Fitting a nanobody to a bacterial Aha1-like protein

A tryptophan on one of the target's helices meets the tip of the nanobody's CDR3 loop, offering both a ring to lie against and partners for hydrogen bonds. The target is a bacterial Activator of Hsp90 ATPase homologue 1/2-like C-terminal domain-containing protein, or possibly one domain of it. All structures and outcomes here are a model's predictions, plausible but untested by experiment.

Target sequence: MTEMVVSESLERSAKLKTRSHIHEELFDVTPEGMFGILVTPSAICKWWGATQAIVLPKKGGIWAAAWGDEDDPDYVSSATLLEFDPPRRLTMKYGEYHAKSGQLPFRFSEDAITIFSIMEAEKGCTLRVEQTGFPADAAADDFYDACKTGWKNTFIGIRNYFNENPPK

Starting nanobody: QVKLEESGGGLVQAGGSLRLSCAASGRIDNFFIMGWFRQTPGKERELVAAISLIGGDTHYADSVKGRFTISRDNAKSTVYLQMNSLKPEDTAVYYCAAMQGSALLAYWGPGTQVTVSS

The predicted pose of the binder on its target:
């Protein structure tokens, strides 16, 4: 066995670091109103486009959502709520998911998480999302840049939700 | 159920043009990003071009900037990739994708072969 000749490709893959995608915007709603839509199943179905959602709103609780057909979903995803600190912070560690047509083109870290942080502002709040586990190698740069648009689009969905459901 | 169907692939001489189409059936809301990936044997899929269905923002890989143009027709749930000034290096299977990156989900088409001969 020629163990001194190790595949450069395999060693590079094993050593690749990950990066986070961060998106942050100001909203003219209270921190409590913002936190509410992150954990309310009917709201998740509107701003995130899920067809079903289930949330046990506590630390260690279950978050699950499905996209596609109500009776035969295309995607099902679940997470454990690692942090549950209303109205400031919600952290989701992804667990199982099921995808009919396939996965995203790059592997994410098994430790991938999504962190929502809500910071009170003079008129409303700032919502910050950090989604970890993106591949950091240069071959994934175009995909990573395209995924930044995903959260931009989702924040537009959140604004649309509040426009259609004004806080009282 | 969402399904994506590519068309427009084929054999073309270097310097030529092709136009790929991807029609989506089923429910793709406007918060999706649609685009094209390509793959050569032994390599991972690489993004070629993407377009946000809301707002129309585009992204292109450096290797195709100025030669390829992605566009959309939301009424037909279709995206197009106009590929000009094709090079042998553009030879690959081209896959349409619809992605919602925030939810980490994607739909894929079966792929269409593009072959650019010198």
């Amino acid at each position: 066995m020629t163990e001194m000749v190790v595949s450069e490709s395999l060693e590079r893959s094993a050593k690749l670091k990950t990066r986070s995608h961060i998106h942050e915007e100001l909203f003219d709603v209270t921190p409590e109103g913002m936190f509410g839509i992150l954990v309310t199943p009917s709201a998740i179905c509107k701003w995130w486009g899920a067809t079903q959602a289930i949330v046990l709103p506590k630390k260690g609780g279950i978050w699950a959502a499905a996209w596609g057909d109500e009776d035969d979903p295309d995607y099902v995803s679940s997470a454990t709520l690692l942090e549950f600190d209303p109205p400031r912070r919600l952290t989701m560690k992804y667990g199982e998911y099921h995808a009919k047509s396939g996965q995203l083109p790059f592997r994410f870290s098994e430790d991938a998480i999504t962190i929502f942080s809500i910071m009170e502002a003079e008129k409303g709040c700032t919502l910050r999302v950090e989604q970890t586990g993106f591949p950091a190698d240069a071959a994934a740069d175009d995909f990573y840049d395209a995924c930044k648009t995903g959260w931009k689009n989702t924040f537009i969905g959140i604004r649309n939700y509040f426009n259609e459901n004004p806080p009282k | 159920q969402v399904k994506l169907e590519e068309s427009g692939g084929g054999l073309v001489q270097a310097g030529g043009s092709l136009r790929l189409s991807c029609a989506a059936s089923g429910r793709i809301d406007n918060f999706f990003i649609m685009g094209w990936f390509r793959q050569t044997p032994g390599k991972e899929r690489e993004l070629v071009a993407a377009i946000s269905l809301i707002g129309g923002d585009t992204h292109y890989a450096d290797s195709v900037k100025g030669r390829f143009t992605i566009s959309r027709d939301n009424a037909k749930s279709t995206v197009y990739l106009q590929m000009n000034s094709l090079k042998p290096e553009d030879t690959a299977v081209y896959y349409c994708a619809a992605m919602q990156g925030s939810a980490l989900l994607a739909y894929w088409g079966p792929g269409t072969q593009v072959t650019v001969s010198s």

Numbering runs sequentially along each chain, with no antibody scheme. Every change is made to the incumbent, the best nanobody so far.

What does Phe32→Thr + Ser102→Val + Leu104→Gln do? In CDR1, Phe32 grazes the target's Asn153. In CDR3, Ser102 hydrogen-bonds to target Trp48, that tryptophan, and Thr154, while Leu104 rests against target Tyr94, Phe108 and Gln131. The variant ranks far lower and has no reliable pose. Losing a hydroxyl and putting an amide among aromatic rings may both hurt, but the changes cannot be separated.

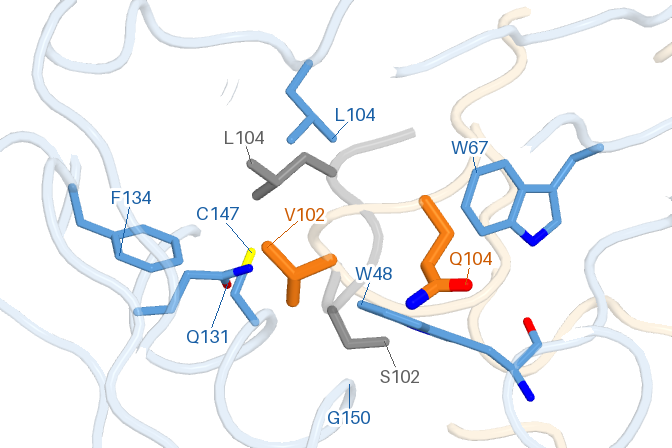
Ser102→Val + Leu104→Gln overlaid on the earlier pose near target Trp48 and Gln131, with old side chains gray, new ones orange and target residues blue. Throughout, dashed lines are the polar contacts of just the one model drawn; the description keeps to bonds found in a majority of the models.

How about Ile33→Trp + Ser52→Arg + Ile54→Lys? These CDR1 and CDR2 residues follow a target helix: Ile33 touches its Thr149, Ser52 hydrogen-bonds to its Asn153, and Ile54 touches its Asn153 and Ile156. The trio comes out far behind in the prediction. No placement is convincing, perhaps because of the added bulk or the positive charge near target Lys152.

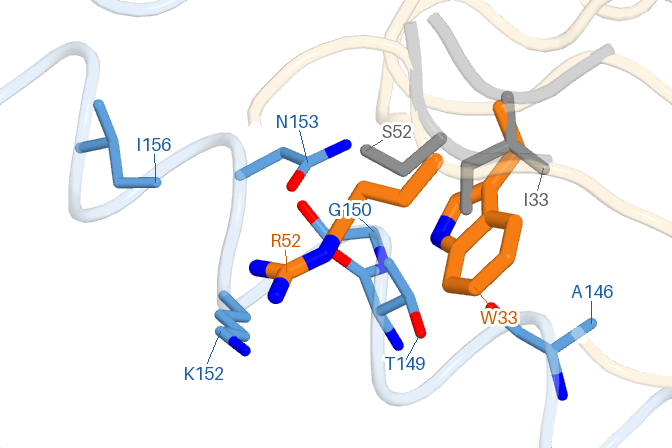
Ile33→Trp + Ser52→Arg overlaid on the earlier pose near target Thr149, Lys152 and Asn153.

What follows from Ser102→Arg alone, where serine nestles against target Trp48, Trp151 and Thr154? It ranks far lower, without a dependable pose. Arginine is probably too large for this niche.

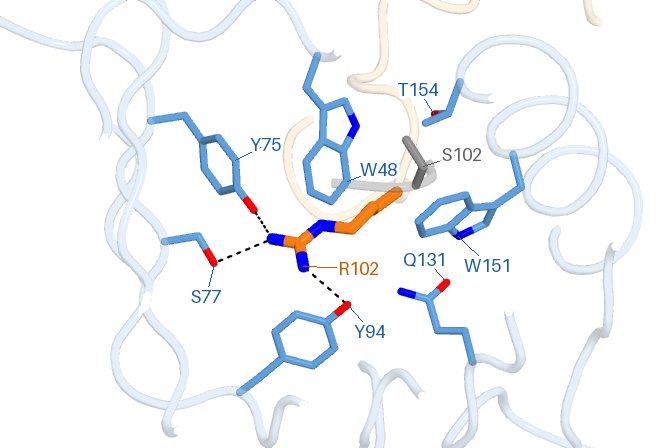
Ser102→Arg with target Trp48, Trp151 and Thr154.

CDR1's Phe31 lies on target Asn153, Ile156 and Gly157, so how does Phe31→Leu fare? The prediction puts it far behind and cannot settle its position. Leucine may give up the ring's fit while offering nothing in exchange.

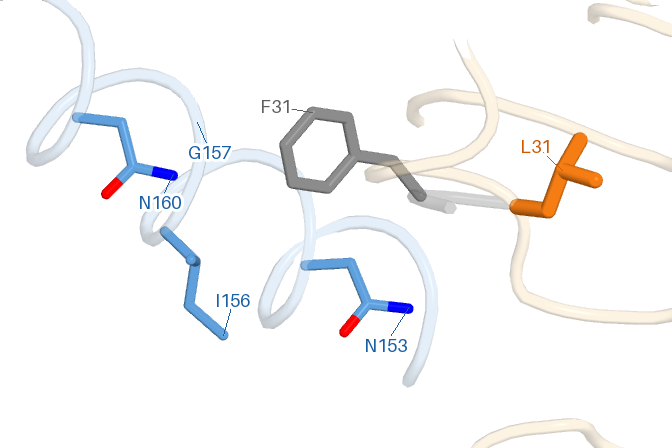
Phe31→Leu with target Asn153, Ile156 and Gly157.

And Ala103→Phe, where a CDR3 methyl group meets target Trp48 and Trp67? This ranks far lower. Its placement is uncertain, but a phenyl ring plausibly crowds the tryptophans.

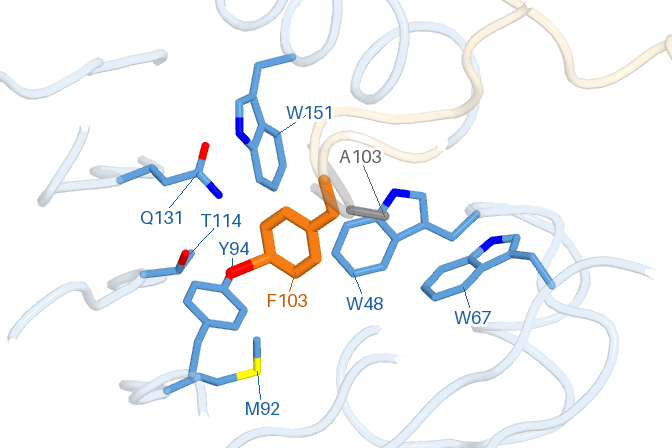
Ala103→Phe with target Trp48, Trp67 and Tyr94.

What of Gln100→Trp, replacing a CDR3 amide that hydrogen-bonds to the backbone of target Trp48? It falls far behind in the prediction, and no clear pose emerges. A bulky, rigid indole probably cannot reproduce that bond.

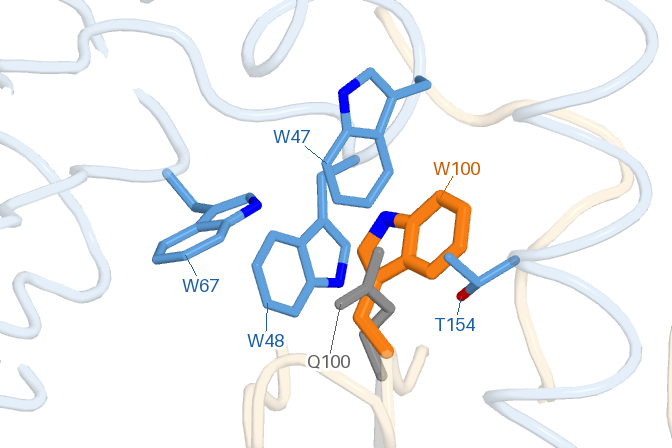
Gln100→Trp with target Trp47, Trp48 and Trp67.

Where does Phe31→Asn + Ala103→Phe + Leu104→Trp land? The old residues touch, respectively, the target's Asn153 helix, its Trp48 and Trp67, and its pocket around Tyr94 and Phe108. The variant ranks far lower. Asn31 keeps only its contact with target Asn153, Phe103 still meets both tryptophans, and Trp104 additionally reaches the target's Leu104 and Phe134. Extra contacts need not mean a better fit, and Ala103→Phe, costly alone, is a likely contributor.

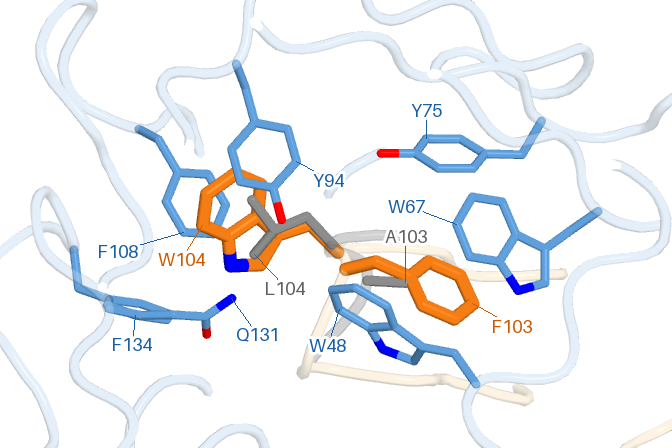
Ala103→Phe + Leu104→Trp with target Trp48, Trp67, Tyr94 and Phe108.

What happens with Ala103→Gly, which removes the methyl from beside target Trp48 and Trp67? It comes out far behind in the prediction, with no trustworthy pose. Lost packing and a floppier loop are both reasonable explanations.

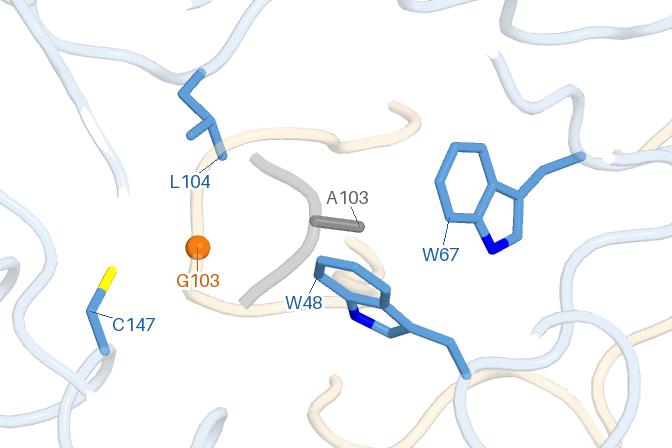
Ala103→Gly overlaid on the earlier pose near target Trp48 and Trp67.

Does Phe32→Arg matter, when the old ring only brushes target Asn153? It ranks far lower, leaving the starting design as the incumbent. Arg32 now leans on Asn153, but the binder's Phe31 loses its packing along that helix. Phe32 may therefore help shape CDR1.

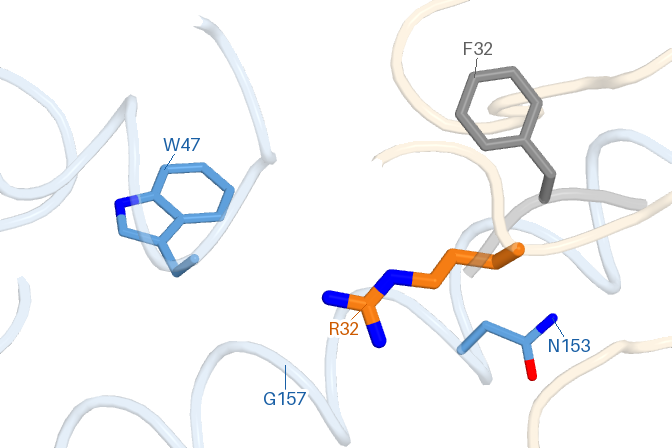
Phe32→Arg with target Trp47, Asn153 and Gly157.

How does Phe31→Gln compare, putting an amide where the ring covers target Asn153, Ile156 and Gly157? It ranks higher and becomes the incumbent. Gln31 stays against Asn153 and adds hydrogen bonds to target Thr154 and the backbone of target Trp47, although the binder's Leu104 slips off target Tyr94. Glutamine seems to combine the polarity that leucine lacks with a reach that asparagine lacks.

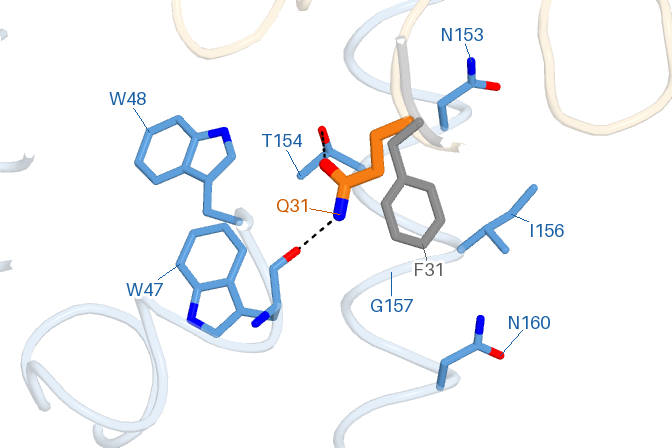
Phe31→Gln with target Trp47, Asn153 and Thr154.

With Gln31 in place, what does Arg27→Leu + Leu104→His + Ala106→His bring? CDR1's Arg27 skims target Thr51. In CDR3, Leu104 and Ala106 both touch the target's own Leu104, and the former also meets target Phe108, Gln131 and Phe134. The variant ranks lower and is dropped. His104 sits among aromatic rings and His106 reaches target Phe143, but hydrogen bonds vanish between binder His59 and target Asp142, and between binder Trp108 and target Ser101. Those losses may outweigh the gains, though no single change can be blamed.

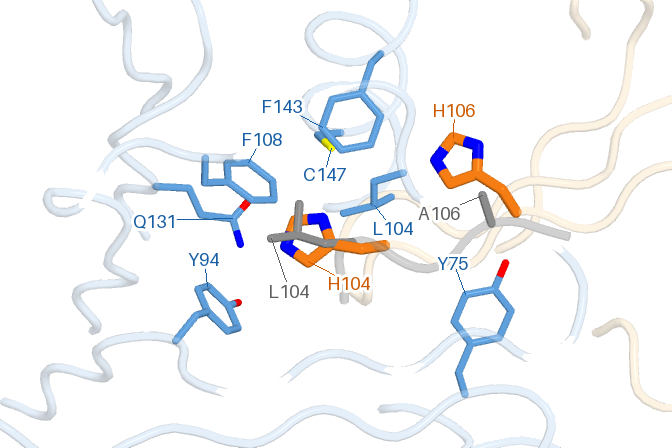
Leu104→His + Ala106→His with target Tyr75, Tyr94, Phe108 and Phe143.

CDR3's Gly101 hardly reaches target Gln131, Cys147 and Gly150, so what comes of Gly101→Ile? It comes out ahead in the prediction, and Ile101 joins Gln31 in the incumbent. The new side chain presses against target Phe134, Cys147 and Gly150, probably filling a nonpolar hollow that glycine leaves empty. Nearby, the binder's Leu104 trades target Phe134 for Tyr94.

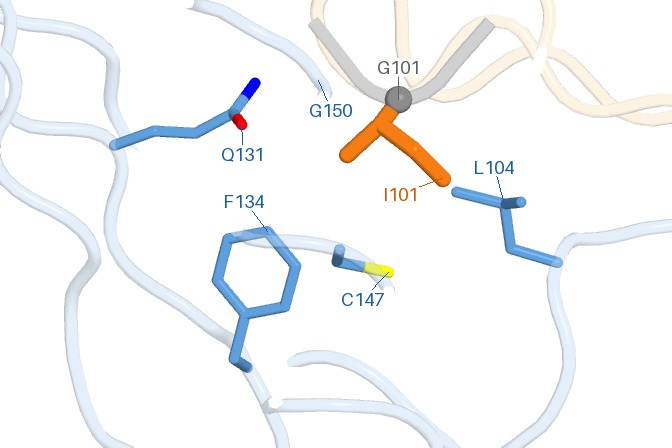
Gly101→Ile with target Phe134, Cys147 and Gly150.

What about Ala103→Val, where alanine touches target Trp48 and Trp67 and bonds through its backbone to target Tyr75? The two rank about level, so alanine stays. Valine keeps those contacts and adds packing against Tyr75, while the binder's Leu104 loses target Tyr94. There seems to be room for a small branch, but no net benefit.

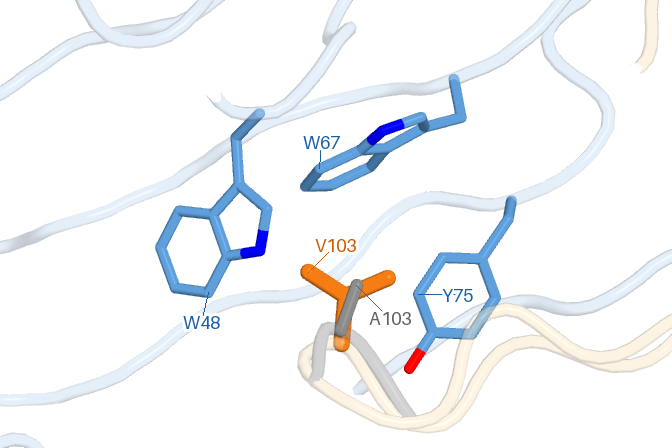
Ala103→Val with target Trp48, Trp67 and Tyr75.

How does Ser102→Ile do, exchanging the hydroxyl bonded to target Trp48 and Thr154 for hydrocarbon? It ranks far lower and is not kept. Isoleucine touches the same neighbours, but the side-chain hydrogen bonds are gone, as is the one from binder Gln31 to target Thr154. Together with the valine and arginine variants, this suggests a niche for something both small and polar.

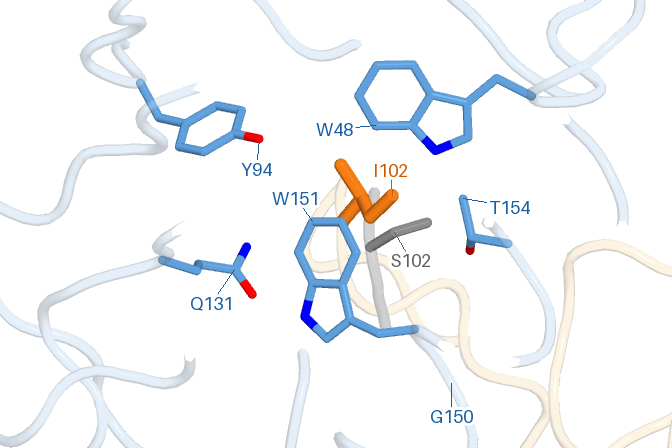
Ser102→Ile with target Trp48, Trp151 and Thr154.

What results from Asn30→Ser + Ile33→Thr + Leu104→Tyr? In CDR1, Asn30 grazes target Asn153 and Ile33 rests on target Thr149, while CDR3's Leu104 touches the target's Tyr94 and Leu104. The variant comes out ahead in the prediction and becomes the incumbent. Tyr104 lies against target Tyr94, Phe106, Phe108, Ala112 and Gln131, and hydrogen-bonds to the backbone of target Ile113 and Thr132. Ser30 and Thr33 make little or no contact, and binder Tyr107 and Trp108 each lose some. Tyrosine's polar-tipped ring is the likeliest source of the gain, but no variant isolates it.

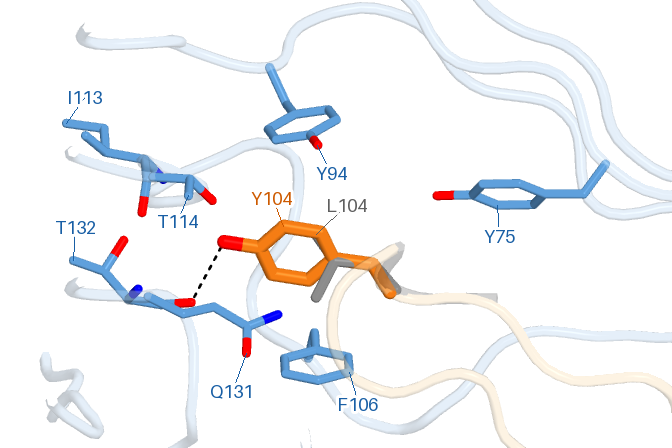
Leu104→Tyr with target Tyr94, Phe106, Ile113 and Thr132.

The best design overall thus carries Asn30→Ser + Phe31→Gln + Ile33→Thr + Gly101→Ile + Leu104→Tyr. It ranks far higher than the start, and its interface is predicted with confidence.

Final nanobody: QVKLEESGGGLVQAGGSLRLSCAASGRIDSQFTMGWFRQTPGKERELVAAISLIGGDTHYADSVKGRFTISRDNAKSTVYLQMNSLKPEDTAVYYCAAMQISAYLAYWGPGTQVTVSS

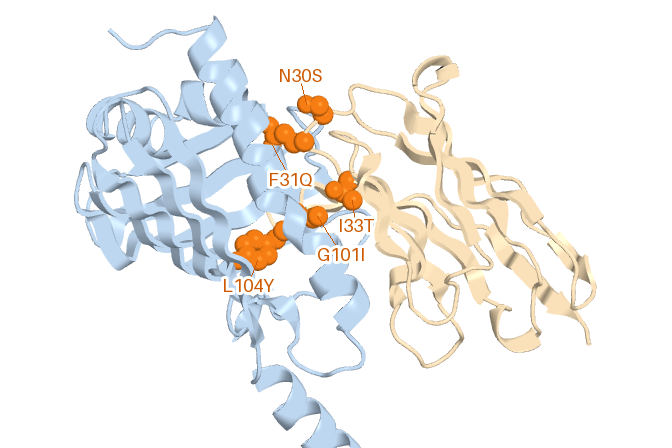
The final complex, with the target pale blue, the binder pale orange and side chains that differ from the start as orange spheres.

So what does this target want from a binder? The predictions favor a CDR3 that alternates polar anchors with fitted packing: Gln100 bonding to target Trp48 and Trp67, a nonpolar Ile101 against target Phe134 and Cys147, a small hydroxyl at 102 for target Trp48 and Thr154, and alanine or valine at 103. At 104 they appear to favor tyrosine, which suits both the aromatic pocket and the backbone lining it. In CDR1 they favor glutamine at 31, reaching target Trp47 and Thr154, with Phe32 retained. The binder's Ser52, Ile54, His59, Leu105 and framework Phe37 and Trp108 supply supporting contacts.

The predictions disfavor arginine or isoleucine at 102, glycine or phenylalanine at 103, tryptophan at 100, leucine at 31, arginine at 32, and the combination of bulk and positive charge at 33, 52 and 54.